Scientist: The target is an autotransporter outer membrane beta-barrel domain-containing protein from Enterobacterales, possibly just one domain of it. The binder is a 63-residue minibinder.

Target sequence: GTNEFGTLVATNSVLNNGTIIAANGTVTDPVQTTTFNNVGTFTHAGVLTMANGRAGDITVINGDYVGKDGSLWLDTVLDDDSATTDKLVINGNTSGNTRVRGDNLGGTGAQTLNGIELIQVNGLSDGEFVKSGRIVAGAYDYSLVRGVGSNTTNWYLTSGLSPLDP

Starting binder: KIEIIDPDGNSLIIKPDGSPDPEESSMPPKDEKTDDDAYYEITDDDTLILYDSDDKELFSAEQ

The predicted pose of the binder on its target:
Amino acid sequence: GTNEFGTLVATNSVLNNGTIIAANGTVTDPVQTTTFNNVGTFTHAGVLTMANGRAGDITVINGDYVGKDGSLWLDTVLDDDSATTDKLVINGNTSGNTRVRGDNLGGTGAQTLNGIELIQVNGLSDGEFVKSGRIVAGAYDYSLVRGVGSNTTNWYLTSGLSPLDP
Amino acid sequence: KIEIIDPDGNSLIIKPDGSPDPEESSMPPKDEKTDDDAYYEITDDDTLILYDSDDKELFSAEQ
Repeated sequence: GTNEFGTLVATNSVLNNGTIIAANGTVTDPVQTTTFNNVGTFTHAGVLTMANGRAGDITVINGDYVGKDGSLWLDTVLDDDSATTDKLVINGNTSGNTRVRGDNLGGTGAQTLNGIELIQVNGLSDGEFVKSGRIVAGAYDYSLVRGVGSNTTNWYLTSGLSPLDP
Repeated sequence: KIEIIDPDGNSLIIKPDGSPDPEESSMPPKDEKTDDDAYYEITDDDTLILYDSDDKELFSAEQ
């Protein structure tokens, strides 16, 4: 199947206080999808990282997500809305707080319109995802914000011009 | 596969079926650990639990 490289089966709960490396391999390996399947609740107090020098990795949580001030580390080639990025997909409800570290993999930056989707939430989106540090490429500074319209459950990097001279 | 690490770089590799991979992991099972080891156990209820060398829980996945 498509997710045989990173599937974890849990039917009640996952609790993370450590560091989960969800996208193993090298920068030249194909992008990976890692799936936490059949999870009742994924409680996150540690680090979940796809940051490996390769953008385009996906982690899928098939269950509810509870942020307990854990961190999410993602690689993005920072650009306009079409940027290649690691992504977290939560097929359940979110609550609590999660810190997000975004690393730029050599993107030059551009103005976004709707933003670069980092986190897709397919249930109730009561959880907050908060940027930890600046996310900058070229003349552009990126903020992490909810989407608009039908995308208000999801989270996006949106760009503005940096106050520093590029 | 999924890798769980502690702050000291000890690791457990978890296979796609949810079971640990002891040949690729540095964490021993509980009955083989020394006092300095991070380690794991699988309980009677099929819960995988990882511990650091101070016996503090790093990760659990409950079936």

Where do they meet?

Colleague: On strands and loops near the target's N-terminus. The binder's first strand makes backbone hydrogen bonds with target Thr19 and Ile21, and its fifth strand pairs along the target from Asn12 to Gly18. All structures and binding effects here are computed, with no binder made or tested.

Scientist: We compare each variant with the incumbent, the best design so far. Would L58S hurt the binder's grip?

Colleague: Yes, predicted binding is far weaker. Binder Leu58, in the fifth strand, pairs its backbone with target Asn17 and Gly18. With serine the pose shifts, that backbone bonds to target Asn12 instead, and binder Ile4 leaves target Ile20. Leucine may help hold the strand in register.

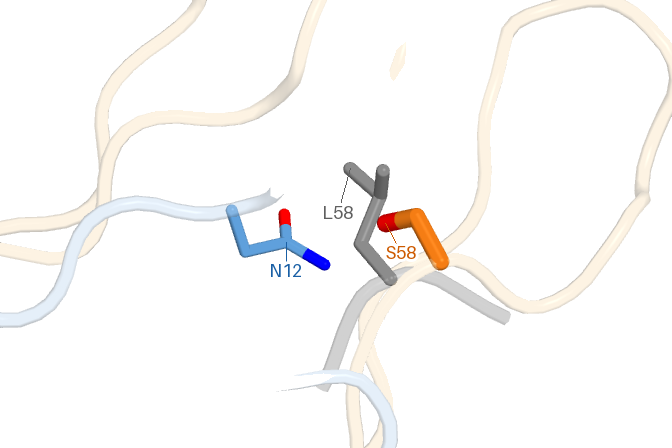
L58S near target Asn12, with the old binder laid onto the new pose, the old side chain gray, the new one orange and target residues blue. Dashes in these pictures mark polar contacts in a single prediction; the text follows the consensus of the predictions, so the two can differ.

Scientist: Is E3R+F59L beneficial, detrimental or neutral?

Colleague: Detrimental, by prediction. Arginine at binder position 3 keeps glutamate's backbone bond and packing with target Ile21. Binder Phe59 lies against target Val14, Asn16 and Ile20, whereas leucine misses Val14. Other contacts come and go, and this pair alone cannot apportion the blame.

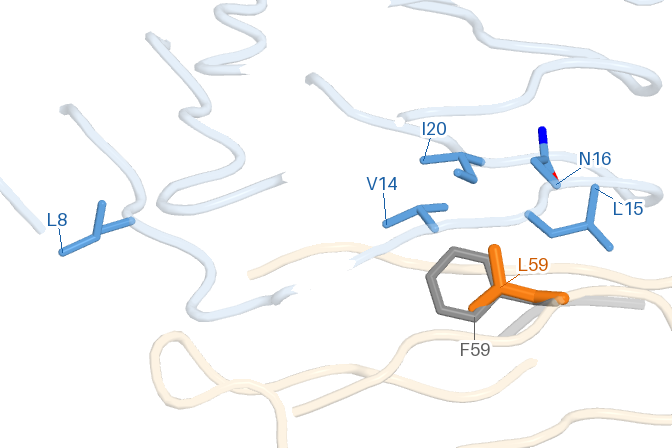
F59L beside target Val14, Asn16 and Ile20.

Scientist: Is A61Y+Q63K a favourable change?

Colleague: No, it is predicted to be strongly unfavourable, and the binder has no reliable placement. Binder Ala61 only grazes target Leu8, Ala10, Ser13 and Val14, while Gln63 hydrogen-bonds to target Val9, Thr11 and Asn12. Tyrosine may be too bulky, or lysine may disturb those bonds.

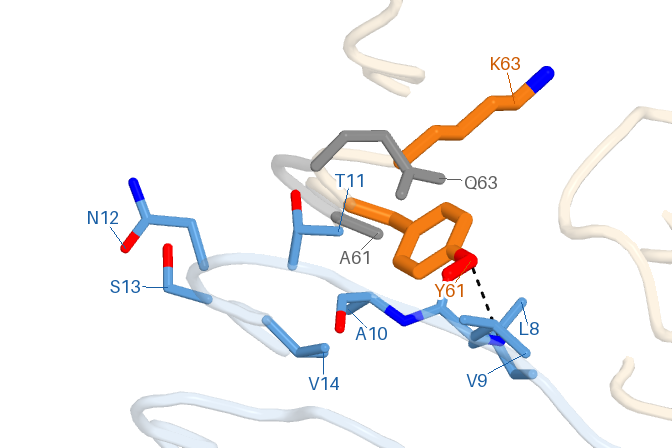
A61Y+Q63K along the target stretch from Leu8 to Val14.

Scientist: Would P16S+F59D be worth keeping?

Colleague: No, modelled binding declines sharply, with no dependable pose. Binder Pro16, in a loop, only brushes target Thr7, Leu8 and Val9. Aspartate at 59 would put a charge where the ring covers nonpolar target Val14 and Ile20. That seems the likelier cost, though serine could contribute.

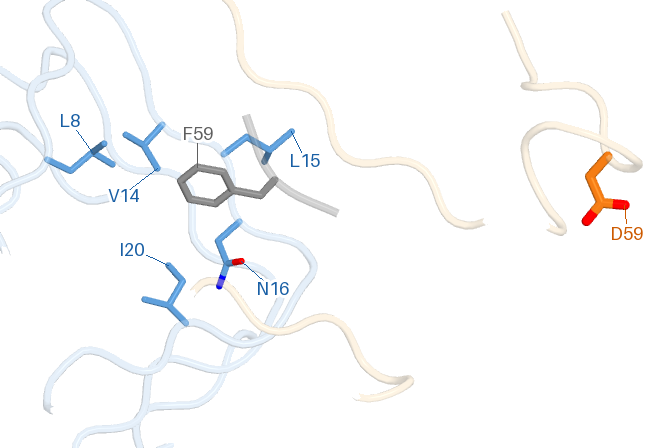
F59D near target Val14, Asn16 and Ile20, with the variant laid onto the earlier design's pose.

Scientist: Does E3P outperform the incumbent?

Colleague: It does in the prediction, and becomes the new incumbent. Proline keeps the backbone bond and packing with target Ile21, and binder Ile2 gains contact with target Thr7. Proline has no backbone NH but can still accept a hydrogen bond through its carbonyl. Its ring may fix the first strand in a suitable shape.

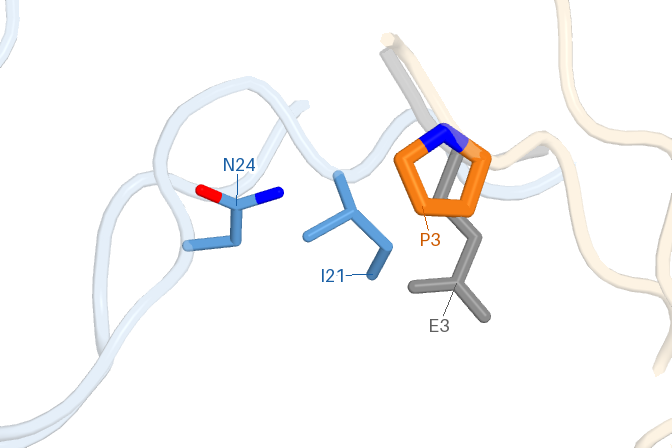
E3P beside target Ile21 and Asn24.

Scientist: Would K1G+I5V weaken the grip?

Colleague: No, it is predicted to improve it, so both mutations join E3P in the incumbent. Binder Lys1 has no persistent contact at this stage, and glycine just grazes target Asn3 and Asn24. Valine at 5 keeps isoleucine's backbone bond to target Thr19 and packing on Ile21, but stops packing on Thr19. Binder Ile2 also loses target Thr7. The contacts don't explain the gain, and neither mutation can be credited alone.

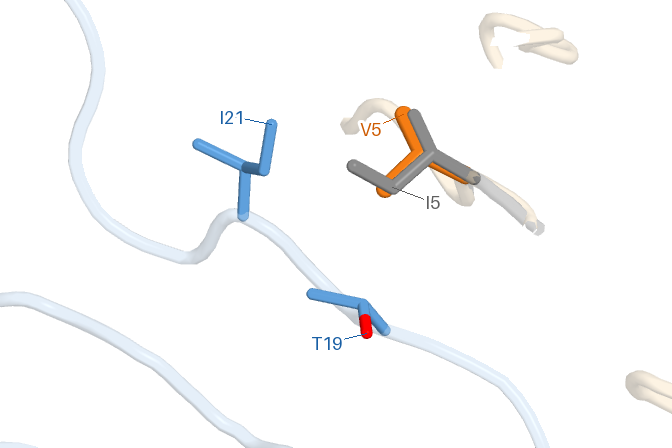
I5V beside target Thr19 and Ile21.

Scientist: Which label fits V5P+Q63I?

Colleague: Strongly detrimental in the prediction, with a different pose. Binder position 5 leaves target Thr19 and Ile21 for Val47, and position 63, where glutamine now rests on target Val9, loses steady contact. Unlike position 3, position 5 may need its backbone NH for pairing, though the isoleucine could also matter.

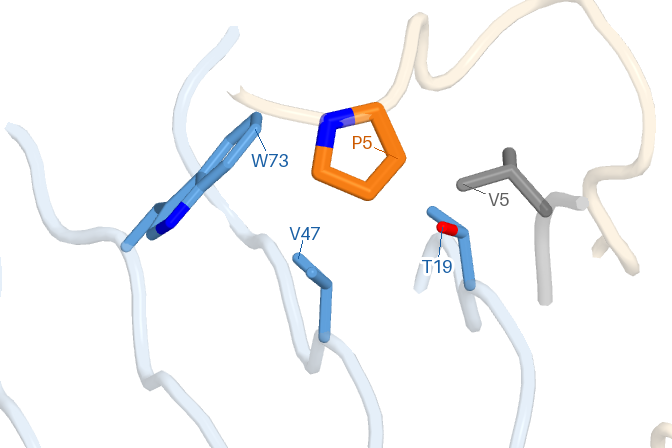
V5P with target Thr19, Val47 and Trp73, the old binder laid onto the new pose.

Scientist: Is P16D favourable for binding?

Colleague: It is predicted to be neutral, so the incumbent stays. In the incumbent, binder Pro16 makes backbone bonds with target Gly6 and Thr7. Aspartate bonds to the Thr7 backbone, packs against that residue and pairs with target Val9. One set of loop contacts seems to compensate for the other.

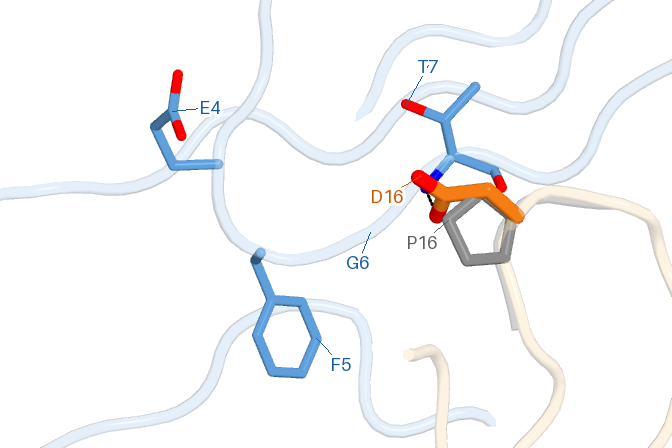
P16D near target Glu4, Phe5, Gly6 and Thr7.

Scientist: If L58M+F59R were adopted, would it be worth keeping?

Colleague: No, expected binding drops steeply. Binder Leu58 pairs with target Asn17 and Gly18, and Phe59 covers target Val14, Asn16 and Ile20. Neither replacement holds a lasting contact, and the binder sits differently. Charged arginine probably suits that largely nonpolar patch poorly, but methionine's share is unknown.

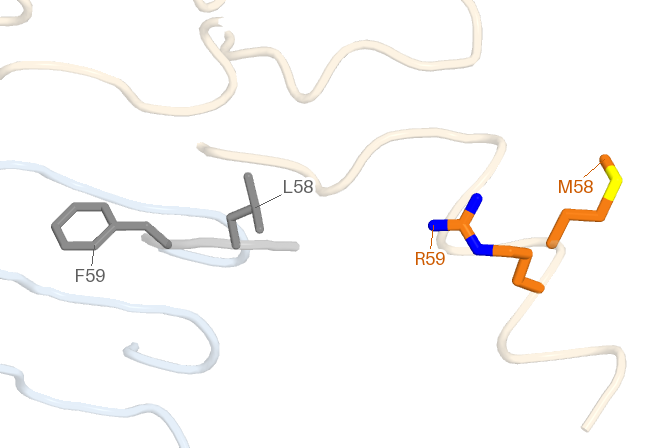
L58M+F59R, with the old binder laid onto the new pose and no target residue close enough to draw.

Scientist: Is it correct that P3F+K15Y outperforms the incumbent?

Colleague: No, it underperforms by a wide predicted margin. Phenylalanine at binder position 3 keeps the contacts with target Ile21 and adds Asn24. Tyrosine at loop position 15, like lysine, only skims target Glu4 and Phe5. These contacts don't account for the drop; losing proline's rigidity is one possibility.

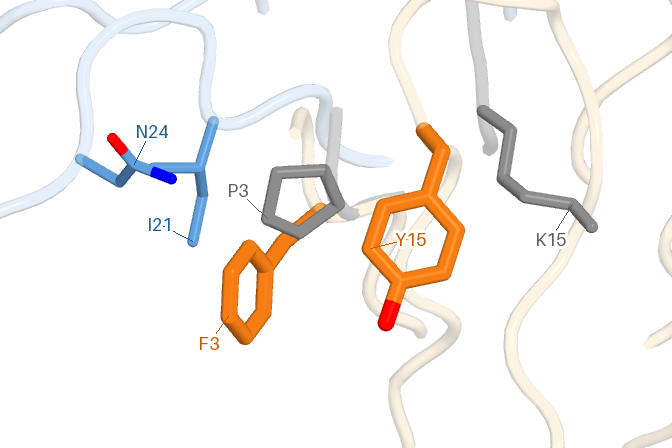
P3F+K15Y, with target Ile21 and Asn24 drawn.

Scientist: Would G1T hurt the binder's hold?

Colleague: Yes, it is predicted to weaken binding. Binder Gly1 grazes target Asn3 and Asn24, while threonine grazes only Asn24, and binder Leu58 stops packing on target Gly18. A branched side chain may fit this terminus less easily, although such light contacts are thin evidence.

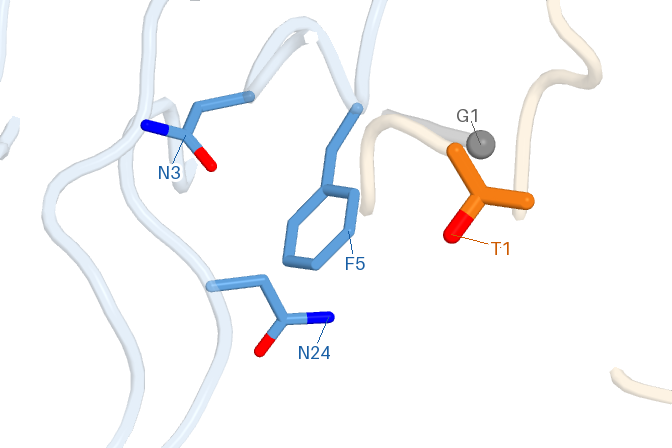
G1T near target Asn3, Phe5 and Asn24.

Scientist: How would you label P3L?

Colleague: Detrimental, with a large predicted loss. Leucine retains the backbone bond and packing with target Ile21, while binder Ile2 loses target Thr34. Every residue tried at position 3 contacts Ile21, so I infer that proline's advantage lies in backbone shape more than in nonpolar surface.

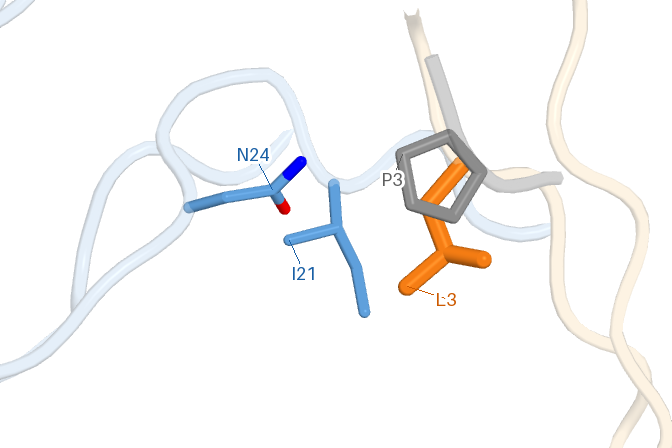
P3L beside target Ile21 and Asn24.

Scientist: Does G18N count as a favourable change?

Colleague: No, the prediction is very unfavourable, with no trustworthy pose. Binder Gly18 is in a loop and scarcely meets target Phe5, so direct contacts explain little. The loop may need glycine's flexibility, or there may be no room for a side chain.

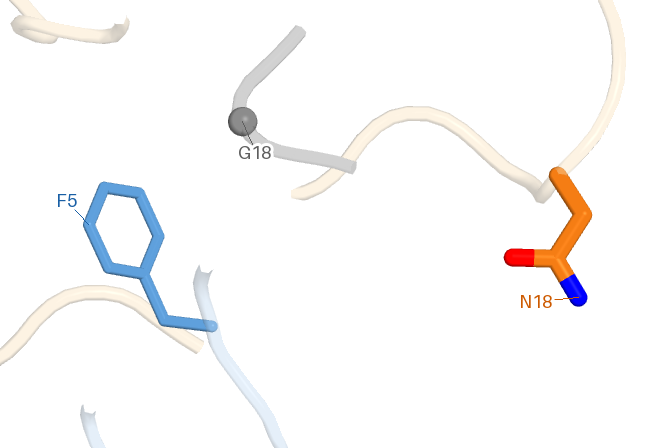
G18N near target Phe5, with the variant laid onto the earlier design's pose.

Scientist: Is V5A+F59W worth adopting?

Colleague: No, computed binding falls a long way, and the binder's position becomes uncertain. Alanine offers less surface than binder Val5 for packing on target Ile21, and favours strands less. Tryptophan may be too large for Phe59's place against target Val14, Asn16 and Ile20. Either could be responsible.

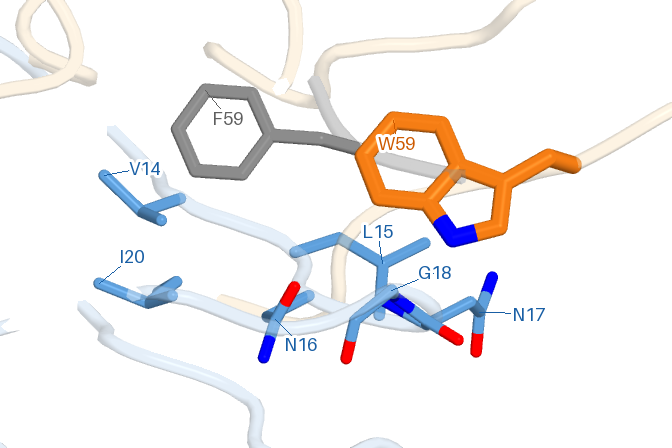
F59W near target Val14, Asn16 and Ile20, with the variant laid onto the earlier design's pose.

Scientist: Does I4V+V5T beat the incumbent?

Colleague: No, predicted performance is on par, and the incumbent stays. Binder Ile4 packs on target Ile20, which valine only brushes. Threonine at 5 keeps the backbone bond to target Thr19 but loses the Ile21 packing, while binder Ile2 gains target Phe5. Both replacements are beta-branched, which may preserve the strand.

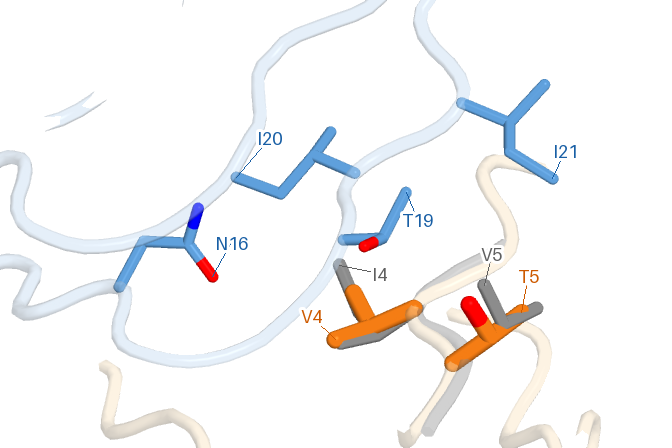
I4V+V5T beside target Asn16, Thr19, Ile20 and Ile21.

Scientist: Would F59L by itself loosen the grip?

Colleague: Yes, predicted binding is much weaker. Leucine still packs on target Asn16 and Ile20 but no longer on Val14. With the mutation isolated, it appears that being hydrophobic is not enough at binder position 59, and that the flat phenyl ring is what spans this patch.

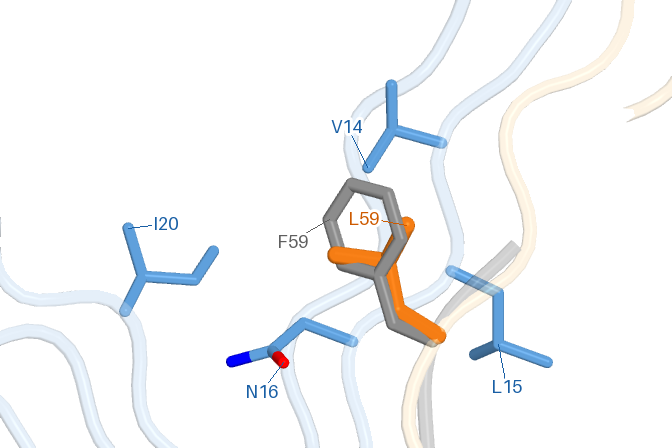
F59L with target Val14, Leu15, Asn16 and Ile20.

Scientist: Beneficial, detrimental or neutral for F59V+S60F?

Colleague: Heavily detrimental, as modelled. The binder takes another pose, losing Phe59's packing and Ser60's backbone bond to target Leu15, and neither new residue finds a stable contact. Valine is probably too short, and a ring next door is unlikely to substitute, since adjacent strand side chains point opposite ways.

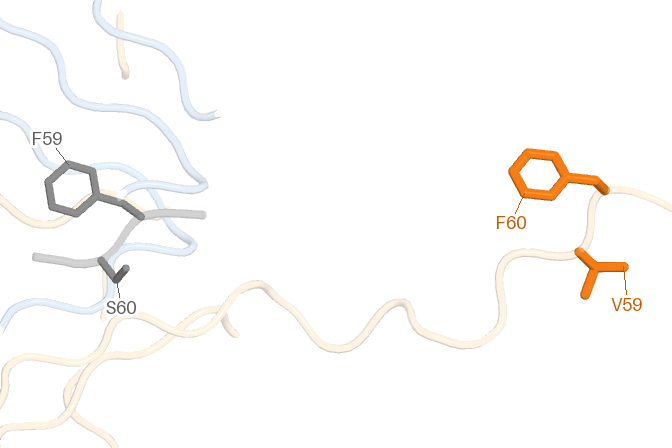
F59V+S60F, with the old binder laid onto the new pose and no target residue near enough to show.

Scientist: Could you say whether I4Y is favourable?

Colleague: It is predicted to be highly unfavourable, leaving no convincing pose. Binder Ile4 packs on target Ile20, which Phe59 also contacts. Since valine is tolerated here alongside V5T, tyrosine probably either crowds the space or brings its hydroxyl into nonpolar surroundings.

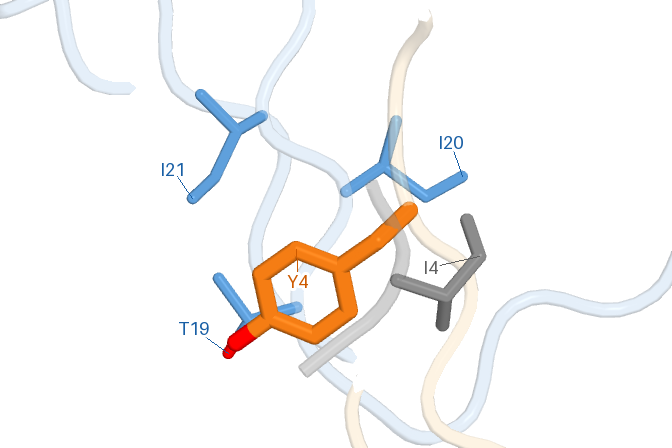
I4Y beside target Thr19, Ile20 and Ile21.

Scientist: Would we keep I4S+F59V for binding purposes?

Colleague: No, predicted binding declines, and the pose changes. Binder Ser4 only grazes target Trp73, and Val59 has no steady partner. Both original side chains pack on target Ile20, so shrinking them together plausibly removes that anchor.

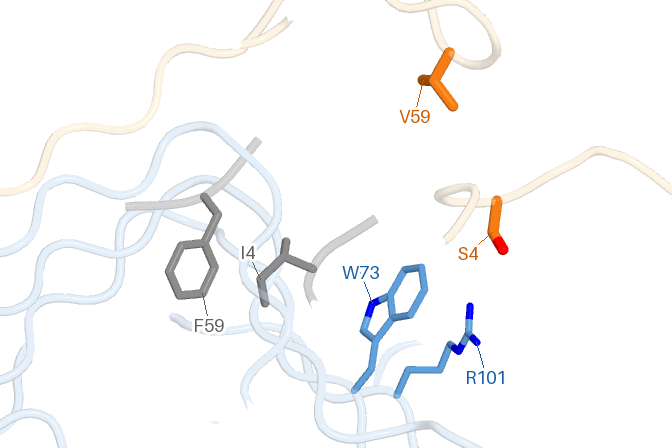
I4S+F59V with target Trp73 and Arg101, the old binder laid onto the new pose.

Scientist: Which design comes out best overall?

Colleague: The one carrying K1G+E3P+I5V. It is predicted to bind far better than the starting design, and its interface is modelled with confidence.

Final binder: GIPIVDPDGNSLIIKPDGSPDPEESSMPPKDEKTDDDAYYEITDDDTLILYDSDDKELFSAEQ

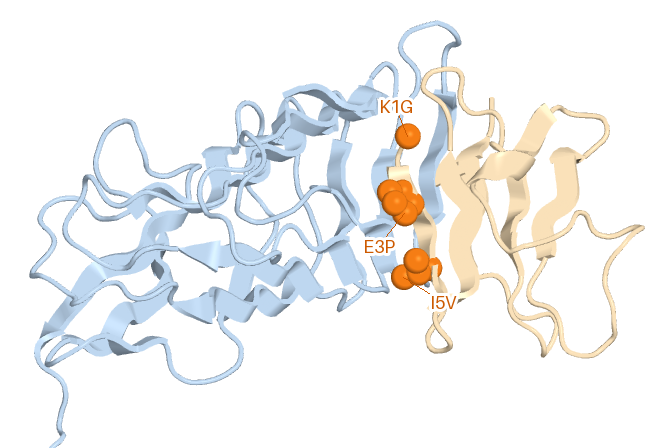
The whole final complex, with the target pale blue, the binder pale orange and the side chains that differ from the start as orange spheres.

Scientist: So what does this target want from a binder?

Colleague: The predictions favour backbone pairing supported by well-fitted nonpolar side chains. Binder Pro3 and Val5 pair with target Ile21 and Thr19, while binder Leu58, Ser60 and Glu62 pair along the target from Gly18 back to Asn12. Binder Ile2 packs on target Thr34 and Phe36, and Ile14 on target Phe5. Binder Ile4 and Phe59 share target Ile20, with the ring also covering Val14 and Asn16.

They favour phenylalanine at binder position 59, leucine at 58, proline at 3, compact beta-branched residues at 4 and 5, and glycine at 1 and 18. Position 16 accepts proline or aspartate. They argue against serine at 58, tyrosine at 4 and leucine at 3 or 59. On the less direct evidence of paired mutations, also avoid proline at 5, bulk at 60 or 61, and a charge or a larger ring at 59.